An arginine projects from a helix of the target, a bacterial ABM domain-containing protein, into the third hypervariable loop of an antibody's VL. Charged residues flank it on one side and a proline-rich stretch on the other.

Target: MILELARIDIKESTNAEFEAALEKAKGVISQAKGFQKISVKKCIEQANRYILLIEWDTLEDHTIGFRESELFKEWRALIGPFFLEPPLVQHYI

Starting Fv: VH: QVQLVQSGAEVKKPGASVKVSCKASGYTGTRIFFHWVRQAPGQGLEWMGETLLKTGVTTYNEKFKGKATMTRDTSTSTAYMELSSLRSEDTAVYYCTIDKKGILPEDYWGQGTLVTVSS VL: DIVMTQTPLSLSVTPGQPASISCRSSQSLVSSDGFYFLEWYLQKPGQSPKLLIYKVSKRYSGVPDRFSGSGSGTGFTLKISRVEAEDVGVYYCFQSLFYPDTFGGGTKLEIK

Predicted starting complex, target first:
């Protein structure tokens, strides 16, 4: 099991729209091979900051399998327009 | 084999609008992102936006927000881009394309549609 | 927006000689976990653009092995080991890490 942590800062005043888009995006990523679980946390101190905690069977299921899939394109199209800057992504064991 | 065929060249006067079409054939799914790319005469390539055939979800380059309206018809696998309030600086070739950018690529481009805006 | 700056603007090469084209991005094109969102396209005279290289260094199907891509972070290079007449056209680098997707300004390759 590999834990992906993604820190996402979104454009100001788009929280409700982003959260709605993210609910749809959960349906997309859940179809990926090796996907186990996703949790979303909103930063208390910075209203435009979110952390996604995503569990994968293997690192390669995320970094190769998902990233090279049509599912990733749909994921990006759903939530990518809200990003203020590229997400910071790290993996943990 | 996937093929993208665009509508023919258009000549318009300032203030008019134009709707360019792009039909995909040879692909059996609806999870296709159509992209629109502009090339003004003698200039480089400029990404305008994308639309998912299945749902119509559209992301615009902010530069073209309000100028371009991107739509699609799922039943005919056709993407559309309408340009409104045309000005001479809108004269360009407009390409449609589908690909998996940043992912394992499928790279198909339409032949381009020349839109000429002249008084 | 991520600005993609290509150098040189134009290049004139004797057939059989190497060519090198540079692309610099205003911010890193690698995700924090090591994926690159950098591609190279060739637009031959009178034609639509065609993909040459994706993920910095991967050749697209049918692209001759004389084409190679390299780079990391914000600096990228397309090399042609031996230029042929069919390589004439305008080369564009392209990023899709962050919306809006952006092209470089282009590099025109000509034969001497």
């Amino acid at each position: 099991m590999i834990l992906e942590l993604a820190r996402i800062d979104i454009k100001e005043s788009t929280n409700a729209e982003f959260e709605a888009a993210l609910e749809k995006a959960k349906g997309v990523i859940s179809q990926a091979k090796g996907f186990q679980k996703i949790s979303v946390k909103k930063c208390i101190e910075q209203a435009n900051r979110y952390i996604l905690l995503i569990e994968w069977d293997t690192l390669e299921d995320h970094t190769i399998g998902f990233r090279e899939s049509e599912l990733f394109k749909e994921w990006r199209a759903l939530i990518g327009p809200f990003f203020l800057e590229p997400p910071l992504v790290q993996h943990y064991i | 084999q996937v093929q993208l065929v665009q509508s023919g060249a258009e000549v318009k006067k300032p203030g008019a609008s134009v709707k360019v079409s792009c039909k995909a054939s040879g692909y059996t799914g609806t999870r296709i992102f159509f992209h629109w790319v502009r090339q003004a005469p003698g200039q480089g390539l400029e990404w305008m936006g994308e639309t998912l055939l299945k749902t119509g979800v559209t992301t615009y380059n902010e530069k073209f927000k309000g100028k371009a309206t991107m739509t699609r018809d799922t039943s005919t696998s056709t993407a559309y881009m309408e340009l409104s309030s045309l000005r001479s600086e809108d004269t360009a070739v407009y390409y449609c394309t589908i690909d998996k950018k940043g992912i394992l690529p499928e790279d198909y481009w339409g032949q381009g549609t020349l839109v000429t805006v002249s008084s | 927006d991520i600005v993609m700056t290509q150098t040189p603007l134009s290049l004139s090469v004797t057939p059989g000689q190497p060519a090198s084209i540079s692309c610099r991005s205003s911010q890193s094109l690698v995700s924090s976990d090591g994926f690159y969102f950098l591609e190279w396209y060739l637009q031959k005279p009178g034609q639509s653009p065609k993909l040459l290289i994706y993920k910095v260094s991967k050749r697209y199907s049918g692209v001759p092995d004389r084409f190679s891509g390299s780079g990391s972070g914000t600096g990228f290079t397309l090399k042609i080991s031996r230029v042929e007449a069919e390589d004439v056209g305008v080369y564009y680098c392209f990023q899709s890490l962050f919306y809006p997707d952006t092209f470089g300004g282009g590099t025109k390759l000509e034969i001497k």

That arginine, R76, forms a salt bridge with VL D101 and hydrogen bonds with VL Y99 and the backbone of VL S96. Numbering is sequential along each chain, and residues without a VH or VL label are the target's. All structures here are modeled, and every effect on binding is an estimate untested by experiment. Each step mutates the template, the best design so far.

Carrying Y to F at VL position 99, the antibody is predicted to bind less well than the template. The tyrosine lies against R76, A77, G80 and P81, and phenylalanine lacks its hydroxyl for bonding to R76. That may be the cost, though the variant cannot be placed reliably.

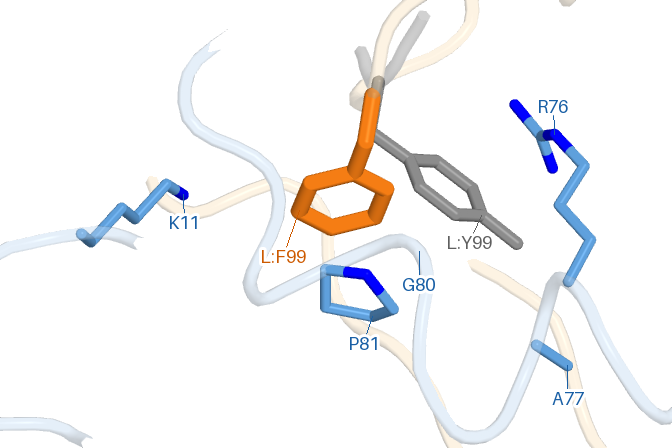
Y to F at VL position 99, old side chain gray and new orange, with target R76, A77, G80 and P81 in blue. Throughout, dashed lines are the polar contacts of just the one model drawn; some don't hold up in repeat predictions, and the text doesn't count them.

If S to I at VL position 32 and F to W at VL position 98 are applied, predicted binding drops sharply. The serine hydrogen-bonds to the V89 backbone, while the phenylalanine covers the loop from F83 to P86. Both replacements are bulkier, but no dependable complex emerges to show whether either crowds the site.

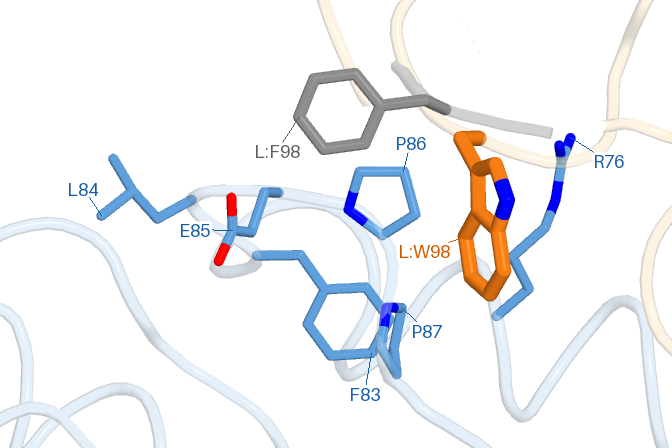
F to W at VL position 98, with target R76 and F83 through P87.

With T to S at VH position 59 and D to N at VL position 33, computed affinity comes out far behind the template. The threonine touches P81, and the aspartate pairs with R67 beside V89 and H91. Losing either a methyl or a charge could matter, and the variant's position is uncertain.

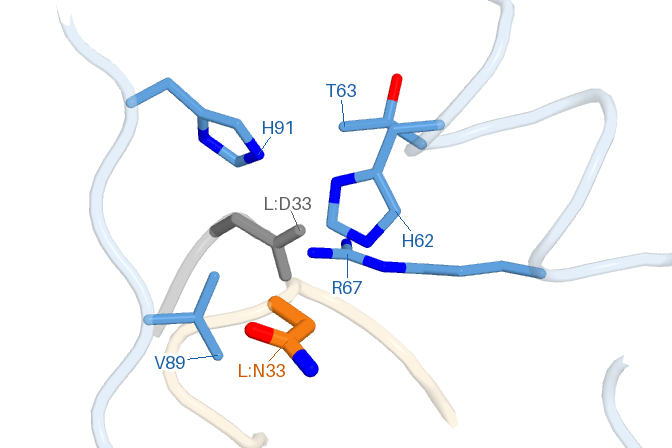
D to N at VL position 33, with target R67, V89 and H91.

The predicted consequence of T to D at VH position 59 is greatly weakened binding. No clear binding mode remains, but the nonpolar ring of P81, which the threonine touches, is probably a poor neighbor for a carboxylate.

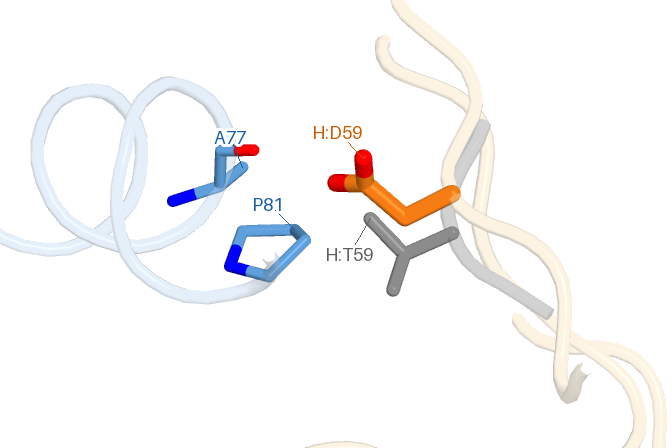
T to D at VH position 59, with target A77 and P81.

Carrying Y to H at VL position 99, the antibody is severely impaired in modeled binding and has no settled placement. A smaller, more polar ring presumably cannot cover R76, A77, G80 and P81 as tyrosine does.

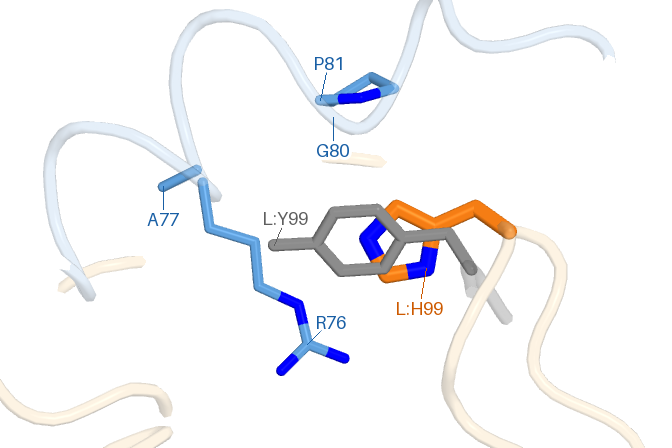
Y to H at VL position 99, with target R76, A77, G80 and P81.

If we make F to L at VL position 98, binding is expected to go up, and this becomes the template. Leucine keeps E85 and P86 while giving up F83 and L84. The reduced contact does not itself explain the gain, though a compact aliphatic group may sit more comfortably against this loop.

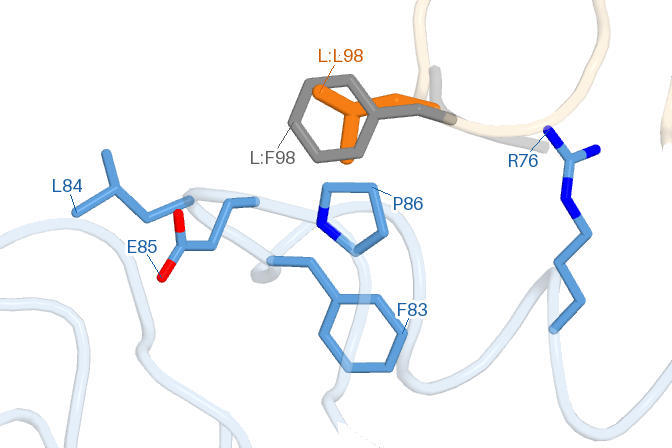
F to L at VL position 98, with target F83, L84, E85 and P86.

With E to R at VH position 50 and G to A at VH position 102, predicted affinity falls far behind. The glutamate only grazes A77, as the glycine does E68 and K73, and the variant has no trustworthy orientation. Such faint contacts explain little, although charge reversal or a stiffer CDR-H3 could disturb the antibody's own loops.

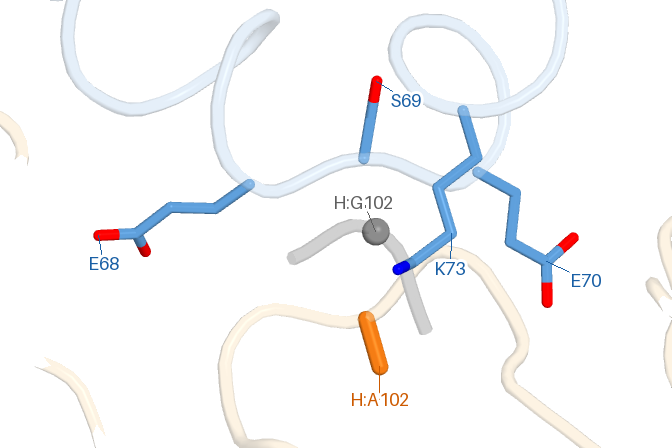
G to A at VH position 102, overlaid on the template's pose, with target E68, S69, E70 and K73.

Combining F to T at VH position 33 with Y to W at VL position 99 gives much weaker computed binding and no convincing complex. This removes the ring lying across K73, E74 and A77 and enlarges the one beside R76, so either could be responsible.

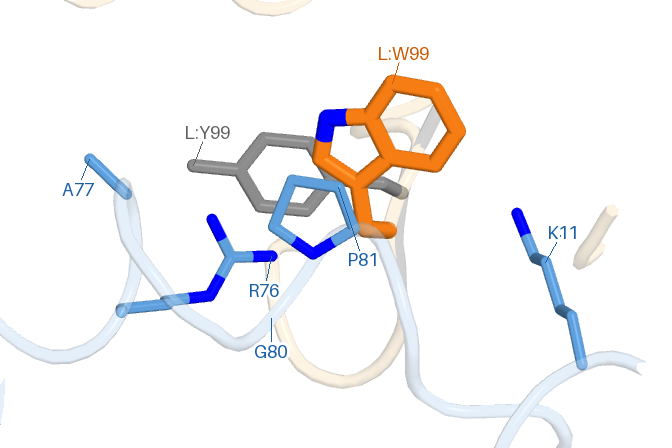
Y to W at VL position 99, with target R76, A77, G80 and P81.

Carrying L to A at VH position 52 and Y to W at VL position 99, the antibody is impaired in predicted binding. Alanine lets go of E74, and tryptophan keeps R76, G80 and P81 but loses A77. VL F37 shifts from F72 to R76, which gains a hydrogen bond to the VL L97 backbone but loses its salt bridge to VL D101. That exchange may be unfavorable.

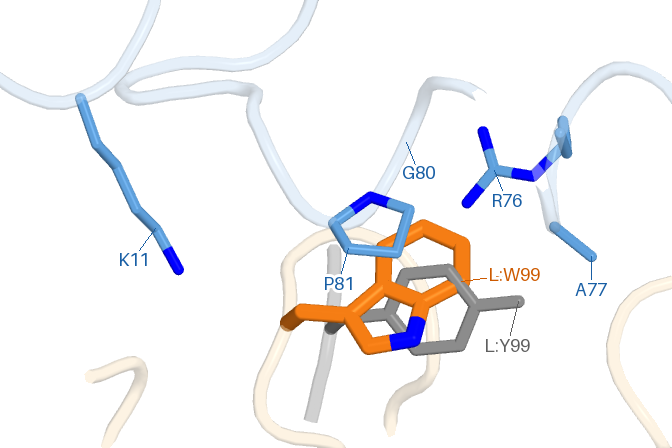
Y to W at VL position 99, with target K11, R76, A77, G80 and P81.

If F to Y at VL position 35 and S to D at VL position 96 are applied, modeled binding rises, and both enter the template. Tyrosine rests against R67 and E68, which phenylalanine now only brushes, and VH I103 reaches E70. Aspartate keeps the backbone hydrogen bond to R76 and adds negative charge nearby. Packing, electrostatics or both could account for the gain.

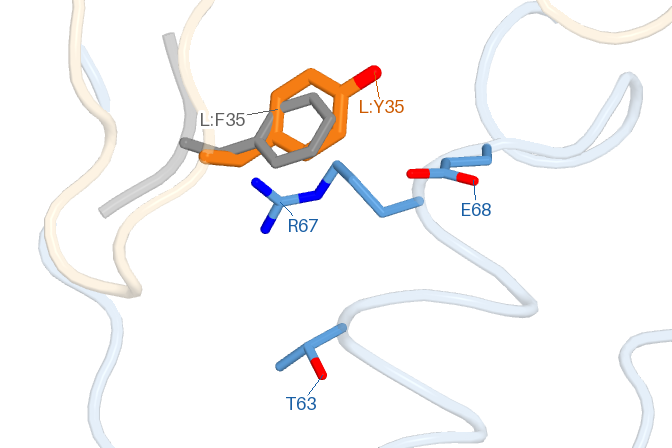
F to Y at VL position 35, with target T63, R67 and E68.

For Y to P at VL position 99, computed affinity comes out far behind the template. Proline removes the aromatic surface facing R76, A77, G80 and P81 and restricts the backbone, which may be why no reliable arrangement is found.

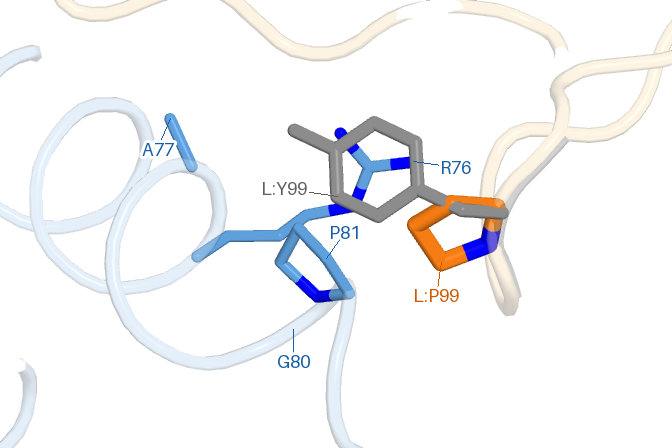
Y to P at VL position 99, with target R76, A77, G80 and P81.

The expected consequence of Y to K at VL position 99 is a large loss of binding. The new contacts are uncertain, but a flexible cation seems a poor substitute for a flat ring beside the positive R76.

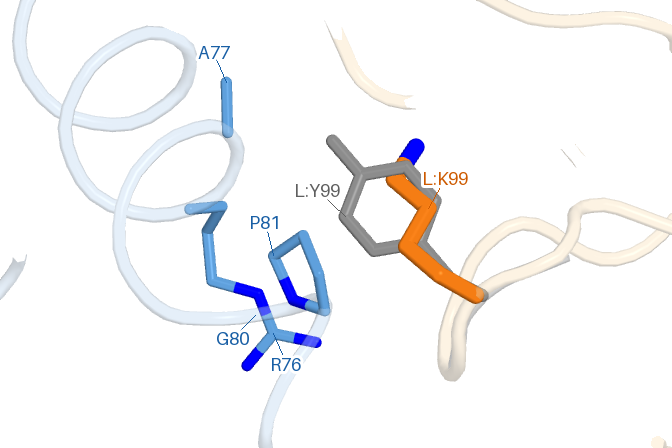
Y to K at VL position 99, with target R76, A77, G80 and P81.

Carrying D to W at VH position 99 and F to Y at VL position 37, the antibody improves in predicted binding, and the template takes both. The aspartate's salt bridge to K73 gives way to a backbone hydrogen bond with the same lysine. Tyrosine, like phenylalanine, only skims R67 and F72, and VH I103 leaves E70. These contacts offer no clear explanation, and neither mutation can be credited alone.

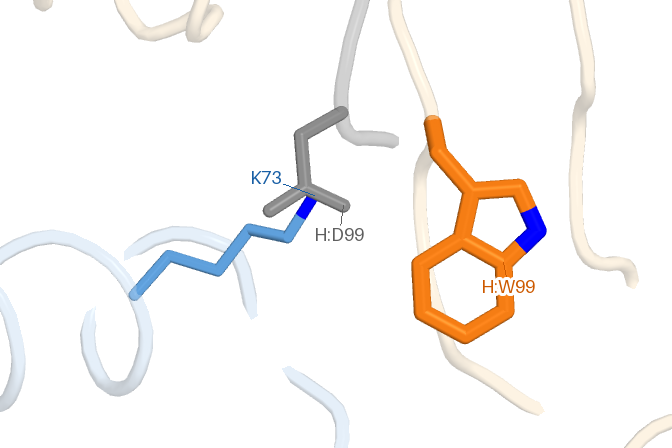
D to W at VH position 99, with target K73.

If we make F to Y at VH position 33 and L to Y at VL position 97, binding is predicted to go down. The first retains K73, E74 and A77, and the second retains P86. Elsewhere, VH R31 loses L71, VH V57 loses A77 and VL S32 loses L88, suggesting that the added bulk shifts the fit.

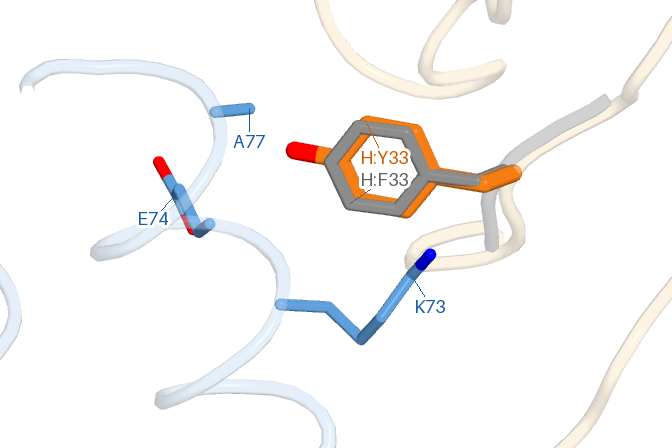
F to Y at VH position 33, with target K73, E74 and A77.

With R to S at VH position 31 and I to Y at VH position 103, modeled affinity comes out behind. Serine keeps E70 but gives up L71 and the salt bridge to E74, while VH V57 loses A77. Tyrosine turns a glancing contact with E68 into a backbone hydrogen bond, and VH K54 pairs with E74, apparently without making up the difference.

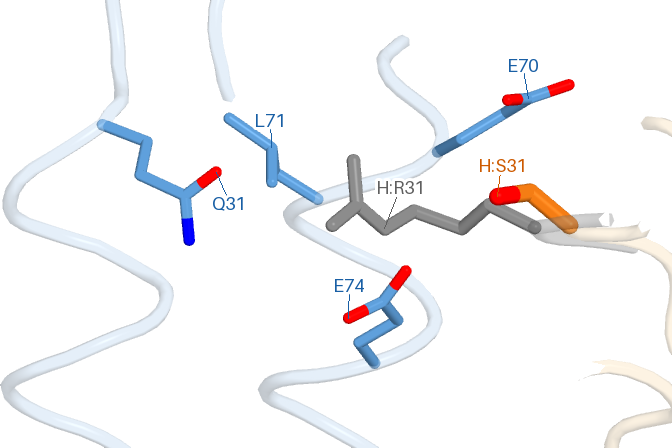
R to S at VH position 31, with target Q31, E70, L71 and E74.

The computed consequence of L to G at VH position 52 is roughly preserved binding, and the template stays. The leucine's contact with E74 disappears, while VH R31 gains a hydrogen bond to target Q31. The leucine seems dispensable, which points toward VL W99 as the liability when it accompanies alanine here.

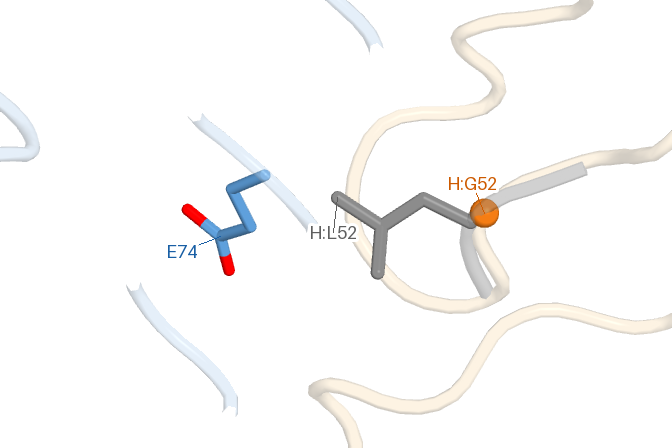
L to G at VH position 52, with target E74.

Carrying V to Y at VH position 57 and L to H at VL position 98, the antibody is predicted to bind far more weakly. Tyrosine keeps A77 and L78 and adds a hydrogen bond to the A77 backbone, while histidine keeps E85 and P86 and adds F83. The contacts do not explain the loss, though burying polar groups may carry a cost.

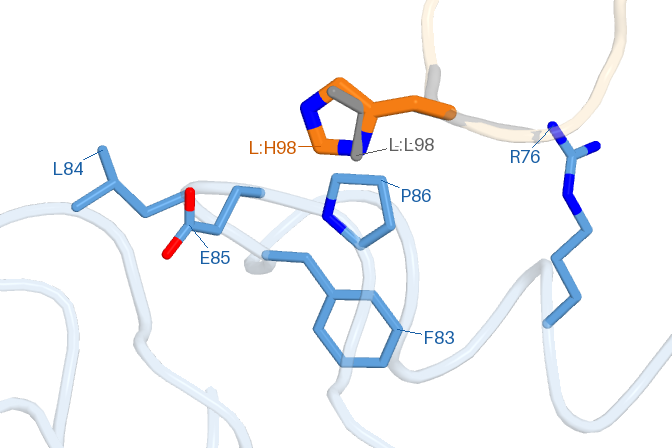
L to H at VL position 98, with target F83, L84, E85 and P86.

The best design carries D to W at VH position 99 and, in VL, F to Y at positions 35 and 37, S to D at position 96 and F to L at position 98. It is predicted to bind far better than the start, with a confidently modeled interface.

Final Fv: VH: QVQLVQSGAEVKKPGASVKVSCKASGYTGTRIFFHWVRQAPGQGLEWMGETLLKTGVTTYNEKFKGKATMTRDTSTSTAYMELSSLRSEDTAVYYCTIWKKGILPEDYWGQGTLVTVSS VL: DIVMTQTPLSLSVTPGQPASISCRSSQSLVSSDGYYYLEWYLQKPGQSPKLLIYKVSKRYSGVPDRFSGSGSGTGFTLKISRVEAEDVGVYYCFQDLLYPDTFGGGTKLEIK

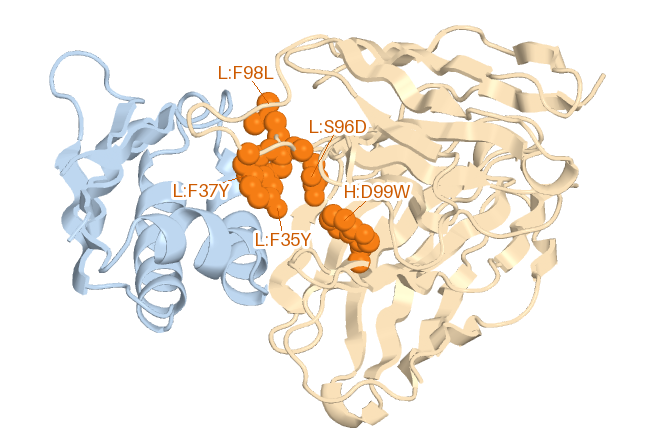
The final complex, target pale blue and antibody pale orange, with side chains that differ from the start as orange spheres.

The predictions favor surrounding R76 with tyrosine at VL position 99, a carboxylate at VL position 101 and a backbone hydrogen bond from VL position 96. The favored design also matches charges, pairing VL D33 with R67, VL K55 with E68 and VH R31 with E74. It keeps the ring of VH F33 along the helix, threonine at VH position 59 against P81, and the small VL S32 bonded to the V89 backbone. Leucine is preferred to phenylalanine at VL position 98, while VL Y35 with VL D96, and VH W99 with VL Y37, are supported only as pairs.

The models argue most directly against replacing VL Y99, even with another aromatic, or placing aspartate at VH position 59. Tryptophan or histidine at VL position 98, and removing the charge of VL D33 or VH R31, also look unfavorable, though each is seen only alongside another mutation.